The target was the sulfur carrier subunit of molybdopterin synthase from Gemmatimonadota, a small protein involved in making the molybdenum cofactor.

Target sequence: MGGRSICISPKLPYTPRLADPSPTITKFQCNVSISVNTVFFALYRDLVGESTLAVDLPVGATVADLVEELRGRGAPFDSLPTDPAVAVNQTYAMLDERLGTGDEVAFIPPVAGG

The starting design was a minibinder of 65 residues: QSSSKYVGPFSEKKDGKKILYLVVIEDGKIVIIATVPEKNYDDMKKKFPDADFDADFKELKKILQ

Co-folded model of the target and the binder:
């Protein structure tokens, strides 16, 4: 077993107590983490050394949480800004945007063109 | 310096509505187009203060070659 939370049994409208001998009880906490796909372009790709990276986050995590998770890995990720421009699934997103498993989060560098 | 990277907003009118995009171009190719919701315009303007938010999306071809 992978040591992850498991979803046990068919659904029921109530929460069991300590033990449930019936398979009809729905466990509430099926997934404790999400996995998002980060994408880095231009100077960010050069900075972090990767074009794509899968990142695991707690359920309910936001773009801000993703940024802090990456920055917390240390160099080279700690050179990422704290408030980067990002797109979630090809839509420009704020830091408070919530993420889900399978979301694509693109880190869009500041304007460098002249 | 010939390996160019460009990030900037572009807009178009579609069905009477202004639609704003954030476009990333590398080496003459679009690598991402992101739609910008109206609620996020102020944040985008803060992060891209020198950008021309009225640049016409149809003018993208000039950048692509």
């Amino acid at each position: 077993m992978g040591g992850r939370s498991i979803c046990i049994s068919p659904k029921l409208p109530y929460t069991p107590r300590l033990a449930d001998p019936s398979p009809t009880i729905t466990k509430f906490q099926c997934n404790v983490s999400i996995s998002v796909n980060t994408v880095f372009f231009a100077l960010y790709r050069d900075l972090v050394g990767e074009s794509t990276l899968a990142v695991d986050l707690p359920v309910g995590a936001t773009v801000a949480d993703l940024v802090e998770e990456l920055r917390g890995r240390g160099a080279p990720f700690d050179s990422l800004p704290t408030d980067p421009a990002v797109a979630v699934n090809q839509t420009y997103a704020m830091l408070d945007e919530r993420l889900g498993t399978g979301d694509e989060v693109a880190f869009i560098p500041p304007v460098a063109g002249g | 310096q010939s390996s160019s990277k460009y990030v900037g907003p572009f807009s178009e009118k579609k069905d009477g509505k202004k639609i704003l995009y954030l476009v990333v171009i590398e080496d003459g190719k679009i690598v991402i187009i992101a739609t910008v919701p109206e609620k996020n315009y102020d944040d985008m303007k803060k992060k891209f203060p020198d950008a021309d938010f009225d640049a016409d999306f149809k003018e993208l071809k000039k950048i692509l070659q």

The site on the target combined strand residues F41, A87 and A106 with loop segments around D83–A85, Q90–M94 and I108–A112, and a helix supplied R45. The binder approached it with three strands, a helix and adjoining loops. None of the designs was made or assayed, so all structures and effects on binding described here are computed. Each round applied one or more swaps to the parent, meaning the best design up to that point, and was compared with it.

## Round 1: I32A

With I32A, predicted binding was unchanged, and the starting design remained the parent. I32, on the binder's third strand, lay against target F41, and alanine still reached that ring. The rest of the isoleucine side chain apparently contributed little.

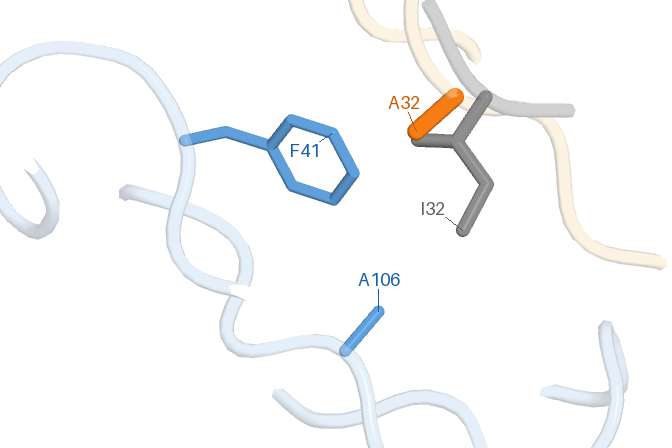
I32A near target F41 and A106, with the old side chain in gray, the new one in orange and target residues in blue. Here and below, any dashes link polar atoms that lie close in one sampled model; the discussion ignores those that don't recur across predictions.

## Round 2: S3L/N40Y

The double swap S3L/N40Y ranked higher and became the parent. Binder loop position 3 had no stable contact with the target as either residue. In another loop, N40 had touched target Y92 and M94 and hydrogen-bonded to the Y92 backbone. Tyrosine gave up the bond but kept both neighbours. Its broad ring may suit this aromatic and methionine surface better than a small amide, although neither swap was tested alone.

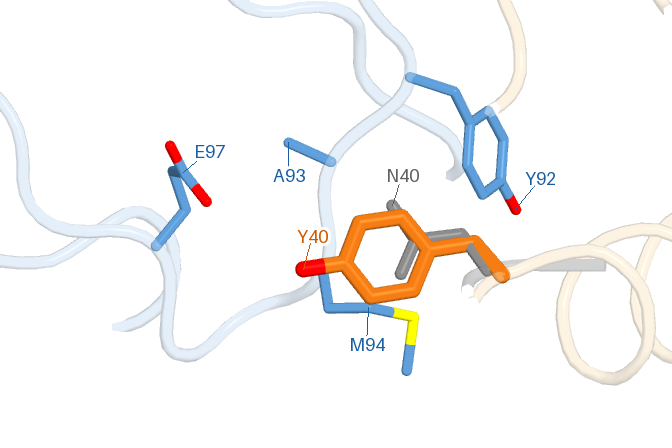
N40Y beside target Y92, A93, M94 and E97.

## Round 3: Y6F/A34L

Y6F/A34L was predicted to weaken binding greatly and was discarded. On the binder's first strand, F6 reached target F41, I108, P109 and V111, where tyrosine had made no lasting contact. On the third, L34 added target A87 and I108 to alanine's contact with Q90. Meanwhile, binder V24 lost target I108, V31 lost F41, and E26 lost its hydrogen bond to the A42 backbone. The new contacts may have displaced a better arrangement, but either swap could have been responsible.

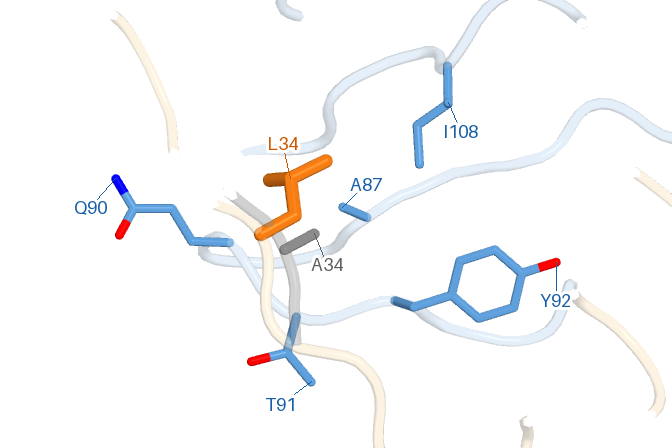
A34L among target A87, Q90, T91, Y92 and I108.

## Round 4: I32W/D50E

I32W/D50E left predicted binding essentially unchanged, and the parent was retained. Tryptophan extended from target F41 to A87, Q90, A106 and I108, while binder loop position 50 stayed clear of the target. Binder V24 and V31 lost their contacts with target I108 and F41, respectively, so the large indole may have gained packing at the expense of its neighbours.

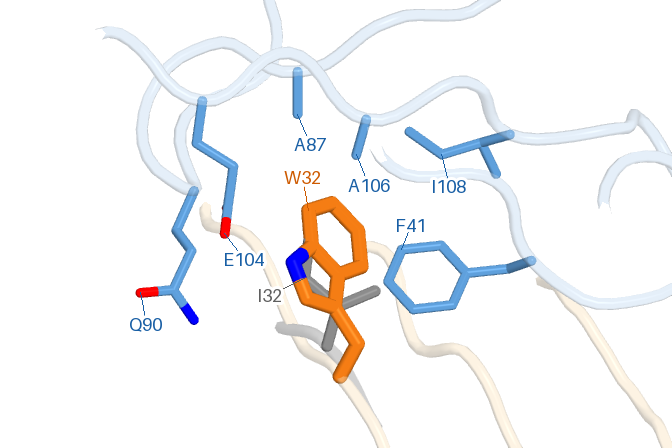
I32W with target F41, A87, Q90, E104, A106 and I108.

## Round 5: M44F

The modelled interface deteriorated with M44F, which was dropped. Both side chains at this position in the binder's first helix rested on target Y92. With phenylalanine, however, binder D43 no longer packed against Y92, and binder F48 lost target P110. A flexible methionine probably fitted this space more easily than a rigid ring.

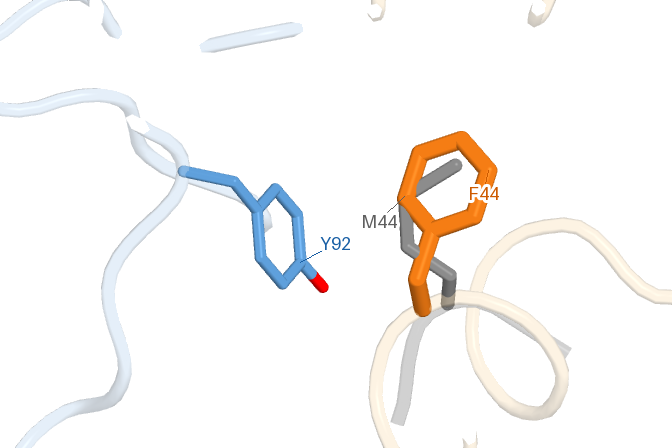
M44F next to target Y92.

## Round 6: V7T

V7T ranked lower than the parent and was not kept. Valine on the binder's first strand had touched target P109, whereas threonine made no persistent contact. Binder Y6 instead met target I108, P109 and P110, and binder I32 lost target F41. Threonine resembles valine in shape, so its hydroxyl may have been a poorer match for the nonpolar proline in this parent.

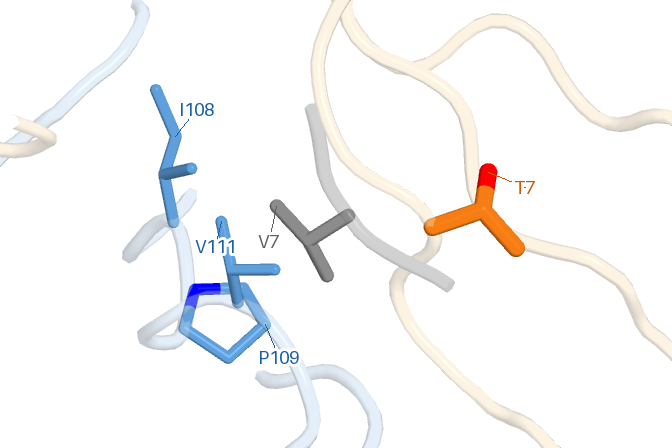
V7T near target I108, P109 and V111.

## Round 7: A34S/F48I

Predicted binding was sharply reduced by A34S/F48I, and the pair was rejected. Binder S34 exchanged alanine's packing on target Q90 for a hydrogen bond to the Y92 backbone. In the loop after the binder's first helix, F48 had spanned target A85 and P110, but isoleucine reached only A85. Either the polar group at the strand interface or the missing ring could have been costly, and the new hydrogen bond did not make up for the loss.

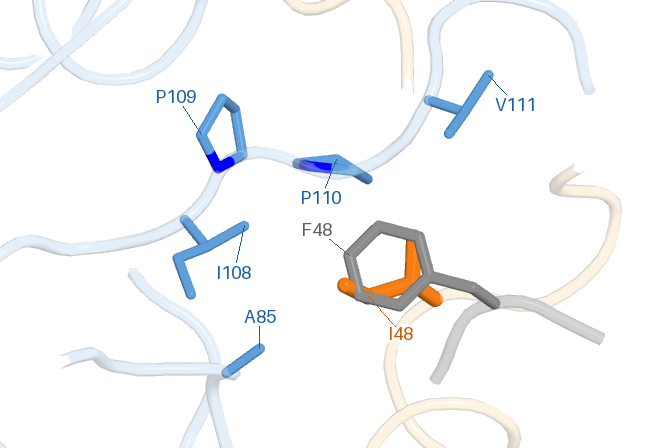
F48I with target A85, I108, P109, P110 and V111.

## Round 8: V7R

V7R was predicted to weaken binding, so valine stayed. Like threonine in round 6, arginine lost the contact with target P109 and found no stable replacement, and binder I32 again separated from target F41. A long, charged side chain seemed poorly suited to this nonpolar stretch of the target.

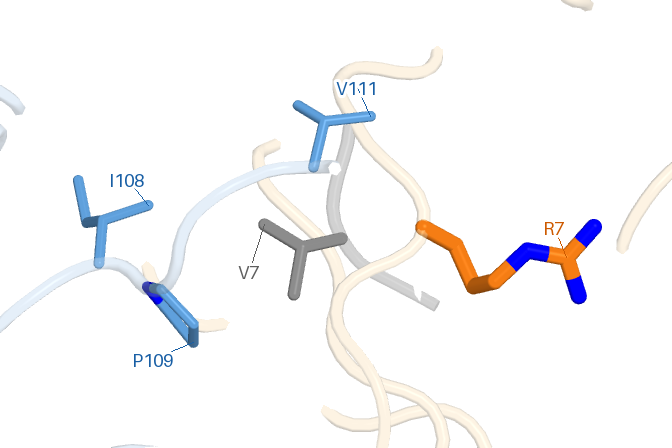
V7R near target I108, P109 and V111.

## Round 9: I32V/D50N

I32V/D50N ranked about level with the parent and was not adopted. Valine preserved the contact with target F41, and binder position 50 remained out of contact after losing its charge. As in round 1, shortening the aliphatic side chain at binder position 32 appeared to be tolerated.

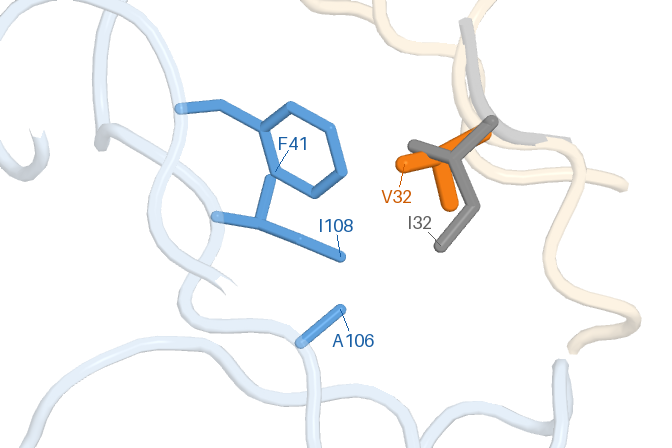
I32V beside target F41, A106 and I108.

## Round 10: I33L

Predicted binding was unchanged by I33L, and the parent stood. I33, on the binder's third strand, had only grazed target Q90, whereas leucine lay against F41, A106 and I108. In exchange, binder L22 lost target Y92, V24 lost I108, and E26 lost its bond to the A42 backbone. The gains and losses plausibly cancelled.

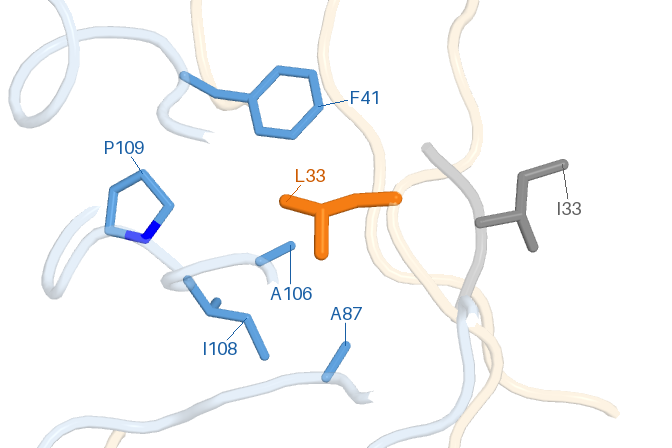
I33L with target F41, A87, A106, I108 and P109.

## Round 11: T35P

With T35P the modelled interface deteriorated, and the swap was discarded. T35 had joined the binder's third strand to the target through backbone hydrogen bonds with Q90 and Y92. Proline kept the bond to Y92 but lost the one to Q90. Because proline has no amide hydrogen to donate, the result was consistent with a need for intact backbone pairing here.

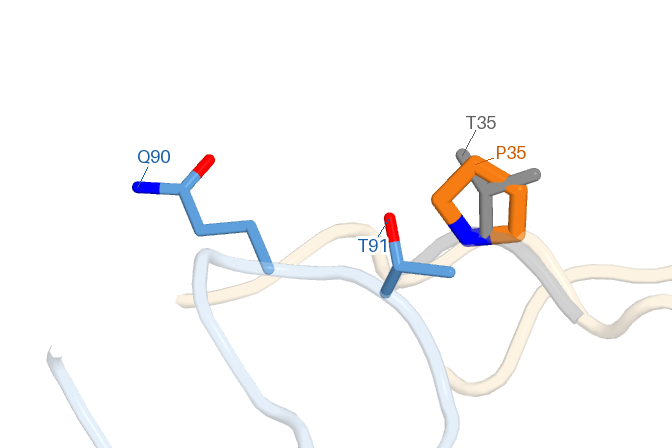
T35P alongside target Q90 and T91.

## Round 12: I32F

I32F was predicted to strengthen binding and joined S3L/N40Y in the new parent. Isoleucine had touched only target F41, while phenylalanine also covered A87, Q90, A106 and I108. Binder A34 gained target T91, and binder V24 lost target I108. The ring probably filled a largely nonpolar patch that the aliphatic residues had left open. Tryptophan had reached the same residues in round 4 without benefit, perhaps because its extra bulk cost binder V31 its contact, although D50E was also present then.

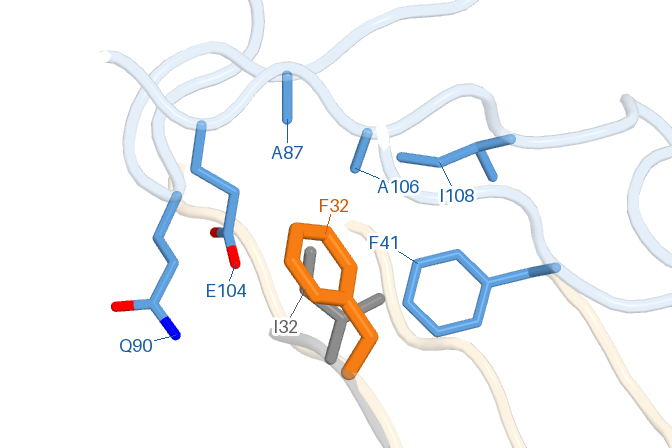
I32F with target F41, A87, Q90, E104, A106 and I108.

## Round 13: V24M

V24M ranked lower than the new parent and was set aside. On the binder's second strand, V24 now touched target F41, and methionine extended to I108 and P109 as well. Nearby, binder E26 lost its hydrogen bond to the target A42 backbone. The longer side chain may have crowded the area occupied by binder F32, but the contacts alone did not settle the cause.

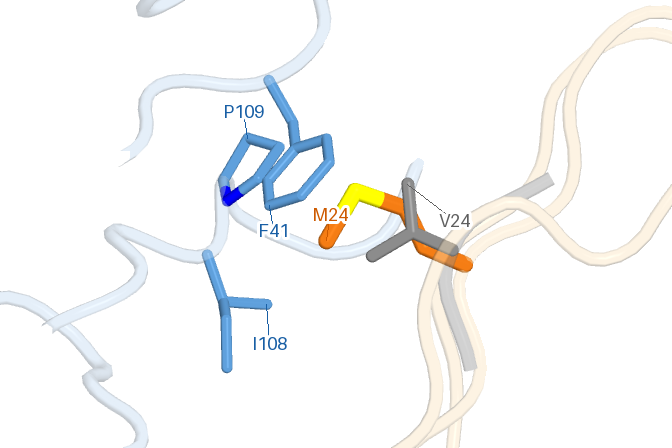
V24M near target F41, I108 and P109.

## Round 14: D43G

Predicted binding was reduced with D43G, which was not carried forward. In the binder's first helix, D43 had hydrogen-bonded to target Y92 and packed against Y92 and M94, despite lying near the like-charged target D83. Glycine removed that potential repulsion along with the useful contacts. Those contacts presumably mattered more, and glycine may also have destabilized the helix.

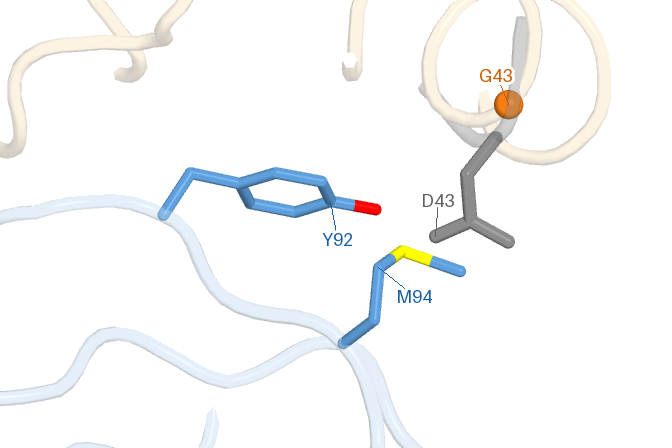
D43G beside target Y92 and M94.

## Round 15: K47W

The modelled interface deteriorated when K47W was introduced, so lysine was retained. From the binder's first helix, K47 had lain along target D83, P84 and A85 and formed a salt bridge with D83. Tryptophan kept P84 and A85 and hydrogen-bonded to target Y92, but the salt bridge disappeared, and binder F48 lost target A85 and P110. Both the missing charge and the added bulk probably contributed.

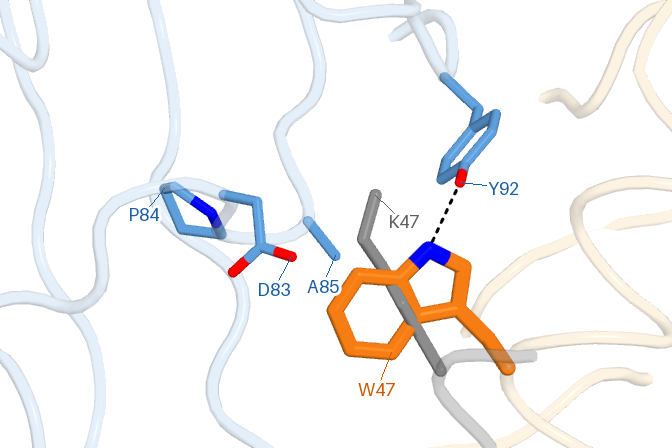
K47W with target D83, P84, A85 and Y92.

## Round 16: V7T/I33V

V7T/I33V left predicted binding about the same, and the parent was kept. Binder V7 touched target A112 in this parent, whereas threonine met P109. Binder position 33 only brushed target Q90 with either side chain. Unlike in round 6, threonine kept a contact with the target, so its effect seemed to depend on context, whether from F32 or the accompanying I33V.

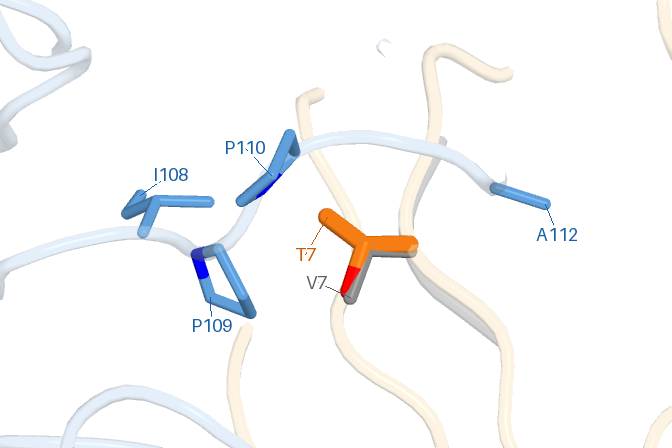
V7T near target I108, P109, P110 and A112.

## Round 17: F53Y/K61R

F53Y/K61R ranked alongside the parent and did not replace it. Binder position 53, in a loop, and position 61, in the second helix, had no stable target contact before or after. Little effect would be expected from such conservative swaps away from the interface.

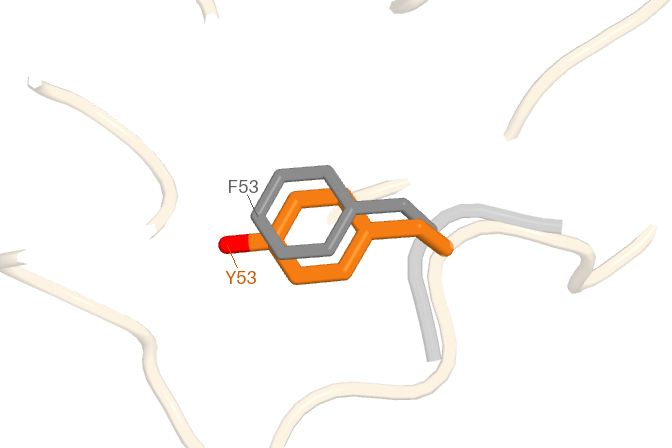
F53Y, with no target residue close enough to be drawn.

## The final design and the target's preferences

The best design was that of round 12, carrying S3L/N40Y/I32F. It ranked higher than the starting design, and its interface was predicted with confidence.

Final sequence: QSLSKYVGPFSEKKDGKKILYLVVIEDGKIVFIATVPEKYYDDMKKKFPDADFDADFKELKKILQ

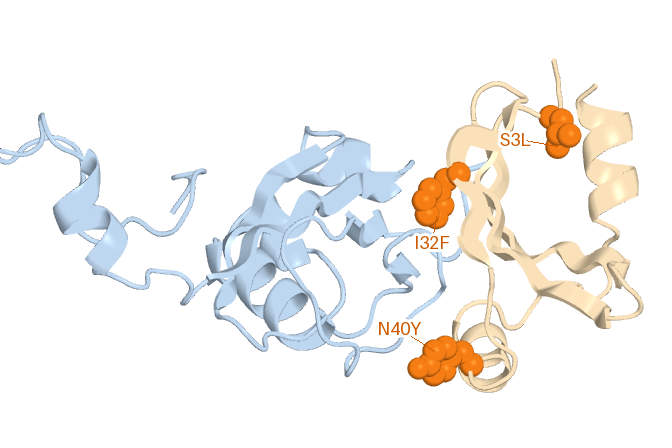
The final complex, with the target in pale blue, the binder in pale orange and the side chains that differ from the start as orange spheres.

The predictions favored a binder that covered two largely nonpolar areas and paired its backbone with the target between them. At the patch formed by target F41, A87, A106 and I108, phenylalanine was the preferred residue at binder position 32, flanked by the compact V24 and V31. Around target Y92 and M94, the favored set was a flexible M44, a hydrogen-bonding D43 and Y40, the last tested only together with S3L. Between these areas, binder position 35 needed a backbone able to bond with both target Q90 and Y92.

At the edges, the predictions favored a positive side chain at binder position 47 opposite target D83, and valine was the safest choice at position 7. Binder E26 held a salt bridge with target R45 but was never varied. Keeping the binder's small A34 and aromatic F48 appeared prudent, although the large predicted losses involving them came from double swaps.

The changes to avoid in the binder were proline at position 35, glycine at 43, arginine at 7, and the bulkier replacements tried at 24, 44 and 47. Reaching more target residues was not enough to improve predicted binding, and the added bulk that helped largely left the surrounding contacts in place.